Student: How does a binder cover greasy side chains without stranding the polar groups between them? That is the problem at this site on a TF-B3 domain-containing protein from Solanum, and our binder is a nanobody.

Target: MTTHSAHVQGHQMIKKTVTQFERSTKLLVLPFAIALEYVFRHLMKEMVQLVEKGNILCVQLWDVTDDNNHKNYENTYVVKMEPCEDYAIYCDDLFENCELSYGDEIEIYWDSNTNNFKFKLIN

Starting nanobody: QVQLQESGGGSVQAGGSLKLSCAASGRTEGIRYIGWFRQAPGQDREFVATIDSGGKADYADSVKGRFTISRDNAKNTGYLQMNSLKPEDTAVYYCAAIQLAIDDDSYFYFYWGQGTQVTVSS

Structure prediction before any mutation:
Amino acid sequence: MTTHSAHVQGHQMIKKTVTQFERSTKLLVLPFAIALEYVFRHLMKEMVQLVEKGNILCVQLWDVTDDNNHKNYENTYVVKMEPCEDYAIYCDDLFENCELSYGDEIEIYWDSNTNNFKFKLIN
Amino acid sequence: QVQLQESGGGSVQAGGSLKLSCAASGRTEGIRYIGWFRQAPGQDREFVATIDSGGKADYADSVKGRFTISRDNAKNTGYLQMNSLKPEDTAVYYCAAIQLAIDDDSYFYFYWGQGTQVTVSS
């Protein structure tokens, strides 16, 4: 599983390649360090505590791949992958509507101005 | 909480077959996915196969056509039938499960089994 970070236009970008496991389960895995630095530091403390205890955090995700056709997925959840320390974004609708396949390269970031995830399919 | 117990590992000659089992026990309601991963010495765990609660299976390219995953929801048990085994299939095989509900009492848990050794000799 390949996940790394980059900064684009003042946002901390999570770059990753979709794995077969992720496609099969509709998860985008966030290694612990990435979840902490790129997502949790931008969330309210109460929300971070909730998901760290194993509860599901409901959020929104916007697919901004096409600048002229942004799509919102309200049924998006941040989950802890217990018993390991990693986290994931679970979003069935994203995988279906984008036809994501393993090997696809994507960018994800938390947008603190709109309080949601932004997602971009690179190829 | 859920505990996963693998069985069925062992040694076999190249071209042979093995069938692995993964029995889930404990609070098993909501097991949405059962999967298999494997780990050869000095390598990261590698995805092998998953099956969802409705029976939809997915496979790594390296095993497609040779391995078949199945599950018995009544027994909370997953199976991996491994045919046409090759020496490169040698690894510790780990069962995994995802237990989730997205409703009033939403939860998400990911579990690993202890692993079972599969050795395929030339």

Tutor: All structures and binding changes here are computed, not measured. Numbering is sequential along each chain, not by an antibody scheme.

Student: The first mutant changes the binder's CDR3: Phe108 to Glu, Tyr109 to Ala and Phe110 to Pro. Phe108 rests on target Leu27, Ile56, Val79 and Met81. Tyr109 grazes target Glu82, while Phe110 touches Phe21 and Met81 and bonds backbone to backbone with Glu82. Stronger or weaker?

Tutor: Predicted to be far weaker, with no reliable pose. Glutamate probably suits that greasy patch poorly, and proline has no backbone NH to donate, but the swaps aren't separated.

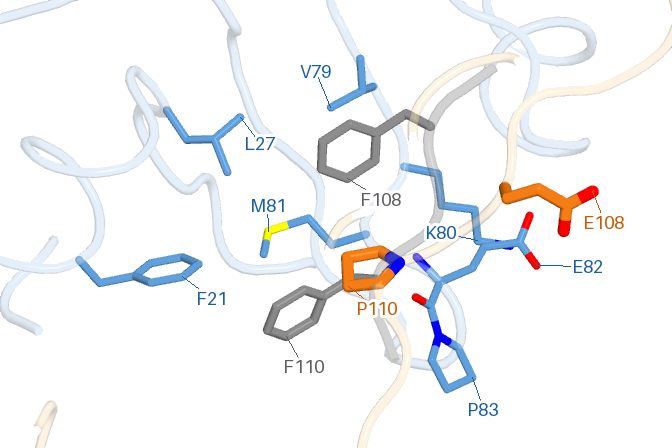
Phe108 to Glu and Phe110 to Pro, overlaid on the earlier pose near target Phe21 and Met81, with old side chains gray, new ones orange and target residues blue. These views use one predicted model apiece and draw its polar contacts as dashes; a bond that most other predictions lack is treated as absent in the text.

Student: What happens with Tyr33 to His and Leu100 to Met? Tyr33, in CDR1, lies against target Thr25; Leu100, in CDR3, has no steady contact.

Tutor: Predicted binding gets weaker. The pose is uncertain, and either swap could be responsible.

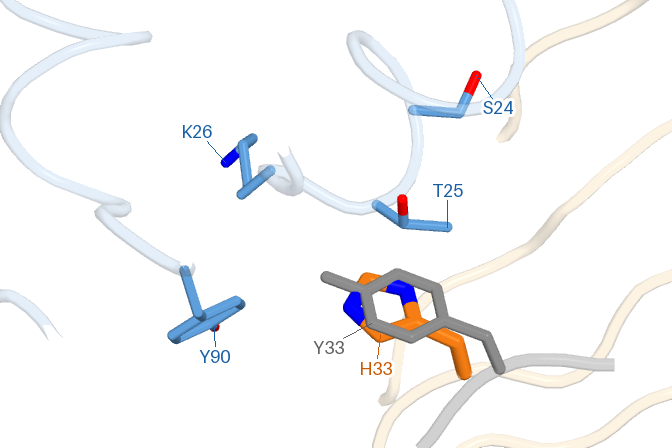
Tyr33 to His near target Thr25.

Student: Is the target held less tightly after Asp58 to Glu and Phe108 to Tyr? Asp58, in CDR2, hydrogen-bonds to target Ser24, and Phe108 covers the greasy patch.

Tutor: Yes, the prediction says so, without settling on a pose. A longer acid might overshoot Ser24, or the added hydroxyl might be costly to bury.

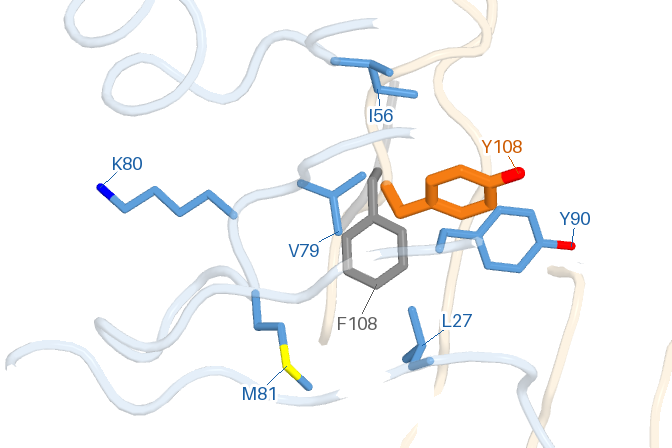
Phe108 to Tyr, overlaid on the earlier pose near target Leu27, Val79 and Met81.

Student: How does Tyr33 to His alone, at the contact with target Thr25, stack up?

Tutor: Behind the start in predicted binding, with no dependable pose. In this design, the smaller ring may cover Thr25 less well.

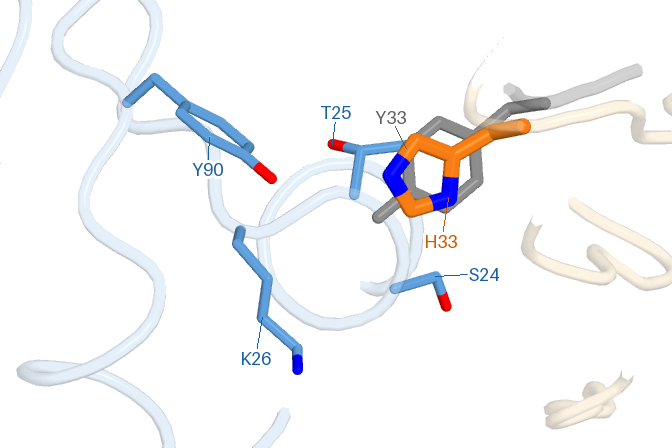
Tyr33 to His beside target Ser24 and Thr25.

Student: CDR3's Ser106 touches target Ile56. Does Ser106 to Val raise, lower or preserve binding?

Tutor: It lowers predicted binding and leaves the pose unclear. Valine looks a natural partner for isoleucine, but its branching may crowd the loop.

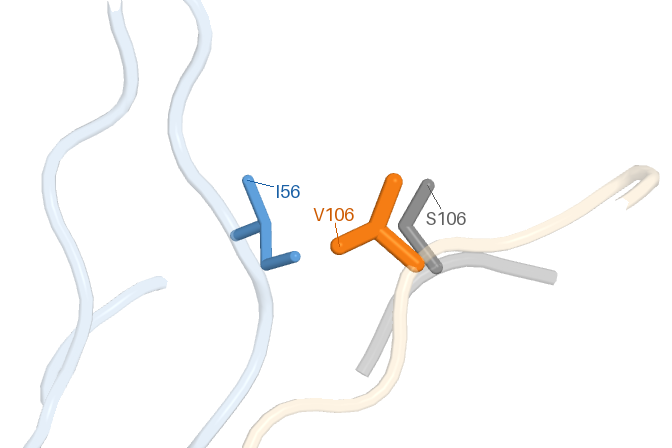
Ser106 to Val, overlaid on the earlier pose near target Ile56.

Student: Do Arg32 to Leu, Tyr33 to Phe and Tyr107 to Leu strengthen or weaken binding? The old residues respectively hydrogen-bond to target Tyr90, touch Thr25 and brush Ile56.

Tutor: They are predicted to weaken it greatly, and no convincing pose emerges. Leucine cannot make arginine's hydrogen bond, which may be part of the cost.

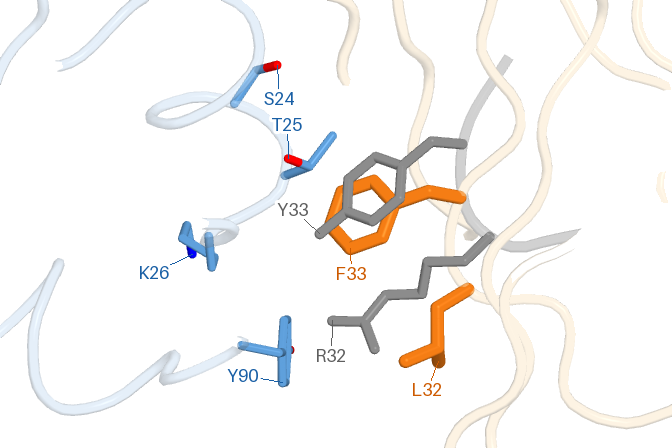
Arg32 to Leu and Tyr33 to Phe near target Thr25 and Tyr90.

Student: What about Ile98 to Val, Tyr107 to Ala and Phe110 to Tyr? Ile98 meets target Thr25, Tyr107 skims Ile56, and Phe110 sits on Phe21 and Met81.

Tutor: Modelled binding gets much weaker, and the placement is doubtful. Trimming two side chains and adding a hydroxyl may together spoil the fit.

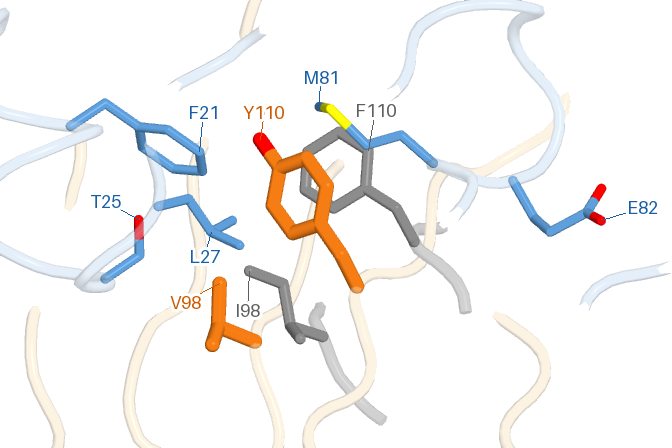
Ile98 to Val and Phe110 to Tyr near target Phe21, Thr25 and Met81.

Student: CDR3's Ile102 leans on target Tyr77 and Tyr90. Is binding looser after Ile102 to Met?

Tutor: Yes, it is predicted to be, with no trustworthy pose. Flexible methionine may fit those rings less snugly than branched isoleucine.

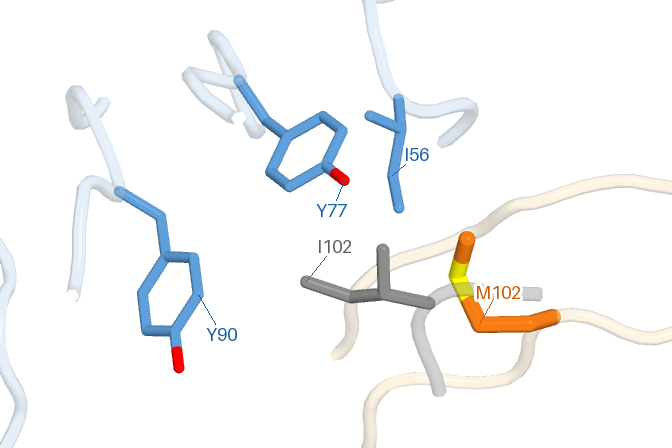
Ile102 to Met near target Tyr77 and Tyr90.

Student: How does Ser106 to Gly, at the contact with target Ile56, compare with the start?

Tutor: Ahead in predicted binding, so it becomes the best design so far. Gly106's backbone hydrogen-bonds to target Asn55 and to Ile56's backbone, and Phe108 gains a backbone bond with target Gly54. Dropping the side chain probably lets the two loops draw together, which fits valine's result too.

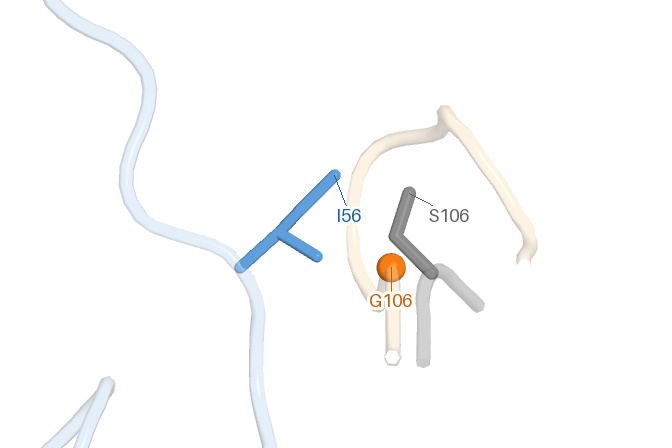
Ser106 to Gly beside target Ile56.

Student: On that design, what do Gly30 to His in CDR1 and Asp103 to Gly in CDR3 do? Neither old residue steadily touches the target.

Tutor: They raise predicted binding greatly, and both carry forward. His30 has no steady contact and Gly103 only grazes target Ile56, so contacts don't explain the gain.

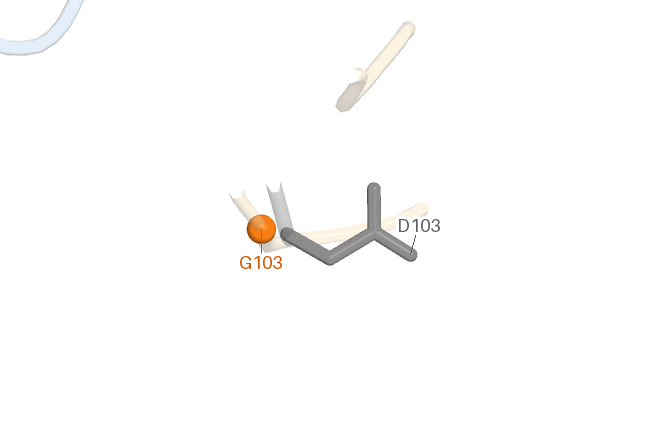
Asp103 to Gly, with no target residue near enough to draw.

Student: Stronger or weaker with Tyr33 to His, Ser53 to Tyr and Tyr109 to His? Tyr33 touches target Thr25, CDR2's Ser53 has no steady partner, and Tyr109 now lies on target Gly54.

Tutor: Neither; predicted binding stays about the same, so these aren't adopted. His33 keeps the Thr25 contact, while Tyr53 and His109 have no steady one. Binder Lys56 is no longer near the like-charged target Lys26, so small gains and losses may cancel.

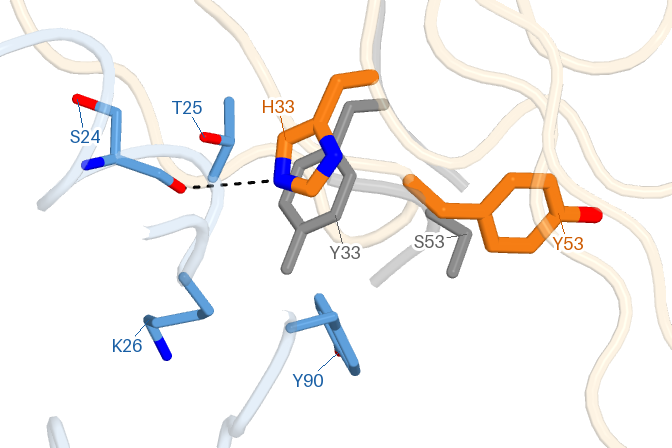
Tyr33 to His and Ser53 to Tyr, with target Thr25 and Lys26.

Student: What happens with Tyr33 to Leu, Asp58 to Ser and Ala101 to Val? The old residues respectively touch target Thr25, bond to Ser24 and brush Ile56.

Tutor: Predicted binding drops sharply. Leu33 and Val101 keep those contacts, but Ser58 loses Ser24. Binder Arg32 also lets go of target Tyr90, and binder Phe47 of target Phe21. These losses probably outweigh Leu100's new contact with Ile56.

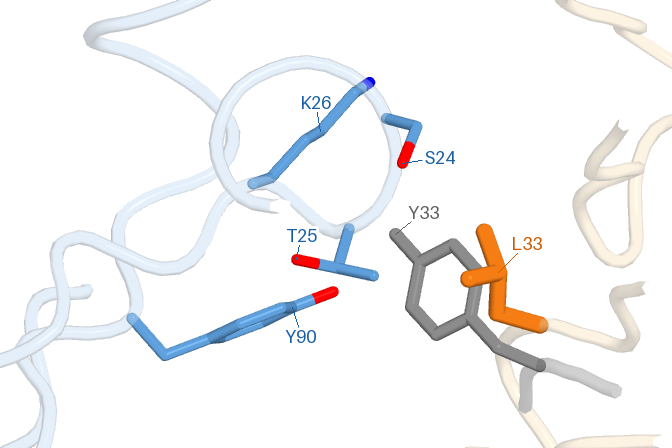
Tyr33 to Leu near target Ser24 and Thr25.

Student: Is the grip looser after Tyr33 to Leu, Tyr107 to Pro and Phe108 to Tyr? Tyr33 meets target Thr25, and Tyr107 skims Gly54, Asn55 and Ile56. Phe108 bonds to Gly54 and covers Leu27, Val79, Lys80 and Met81.

Tutor: Yes, far looser by prediction, with no credible pose. Proline could distort the backbone-bonded stretch, though the other swaps may contribute.

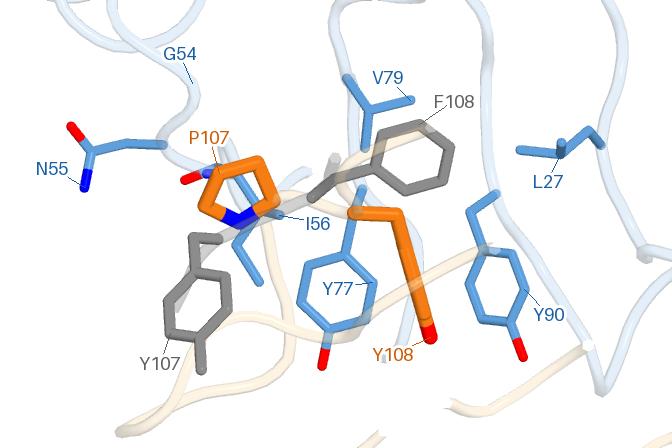
Tyr107 to Pro and Phe108 to Tyr, overlaid on the earlier pose near target Gly54, Ile56 and Val79.

Student: CDR2's Thr50 sits against target Ser24. How does Thr50 to Ser stack up?

Tutor: Far behind the best design so far in predicted binding. Ser50 hardly reaches Ser24. Both residues have a hydroxyl, so threonine's methyl probably fills a gap or steadies its neighbors.

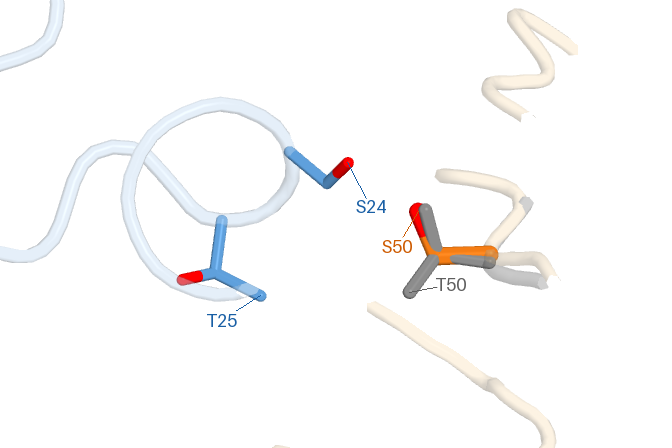
Thr50 to Ser near target Ser24 and Thr25.

Student: Do Leu100 to Met and Tyr109 to His raise, lower or preserve binding? Leu100 now touches target Tyr90, and Tyr109 touches Gly54.

Tutor: They raise predicted binding, and both are kept. Met100 reaches Tyr77 as well as Tyr90, while His109 lightly touches Gly54 and Glu82; binder Phe47 leaves target Ser24. Methionine's reach may help here, though the gain belongs to the pair.

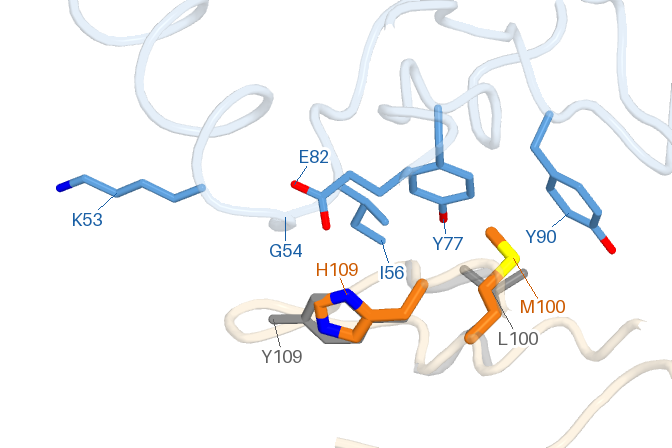
Leu100 to Met and Tyr109 to His near target Tyr77, Glu82 and Tyr90.

Student: Stronger or weaker with Tyr33 to His, Tyr59 to Glu and Ala101 to Asn? Tyr33 touches target Thr25, Tyr59's backbone in CDR2 bonds to Gln20, and Ala101 grazes Ile56.

Tutor: Predicted to be stronger, so all three stay. Those contacts persist, and Ile102 gains one with target Ile56, but the cause is unclear. His33 set the starting design back, so it is either tolerated in this setting or offset by its companions.

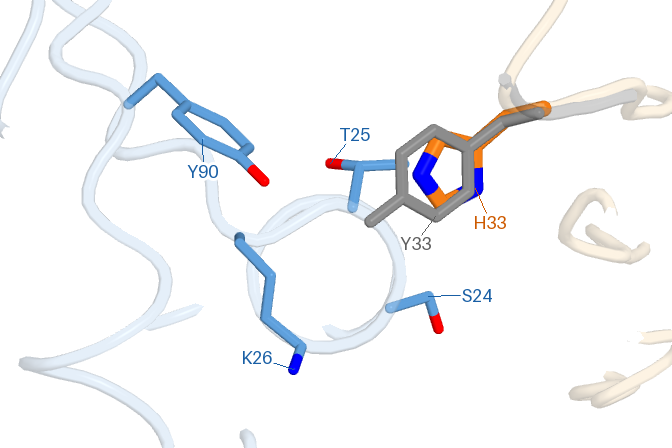
Tyr33 to His near target Thr25 and Tyr90.

Student: Which design comes out best overall?

Tutor: That last mutant, predicted to bind far better than the start, and with a well-defined interface.

Final nanobody: QVQLQESGGGSVQAGGSLKLSCAASGRTEHIRHIGWFRQAPGQDREFVATIDSGGKADEADSVKGRFTISRDNAKNTGYLQMNSLKPEDTAVYYCAAIQMNIGDDGYFHFYWGQGTQVTVSS

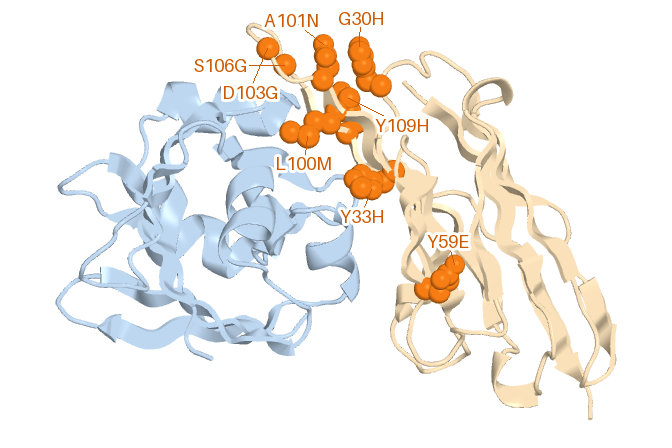
The final complex, target pale blue and binder pale orange, with side chains changed from the start as orange spheres.

Student: So what does this target want?

Tutor: The predictions favor phenylalanines at binder positions 108 and 110 over the target's Leu27, Val79, Met81 and Phe21, with framework Phe37 and Phe47 also on Phe21. They favor Gly106, for backbone bonds to the target's Asn55 and Ile56, and hydrophobic Met100 and Ile102 by its tyrosines. Keep Thr50, along with the hydrogen bonds from Arg32 to target Tyr90 and from Asp58 to target Gln20 and Ser24.

They disfavor valine at 106, serine at 50 and methionine at 102. Polar groups at 108 or 110, and prolines in that stretch, also look risky, though those appear only alongside other swaps.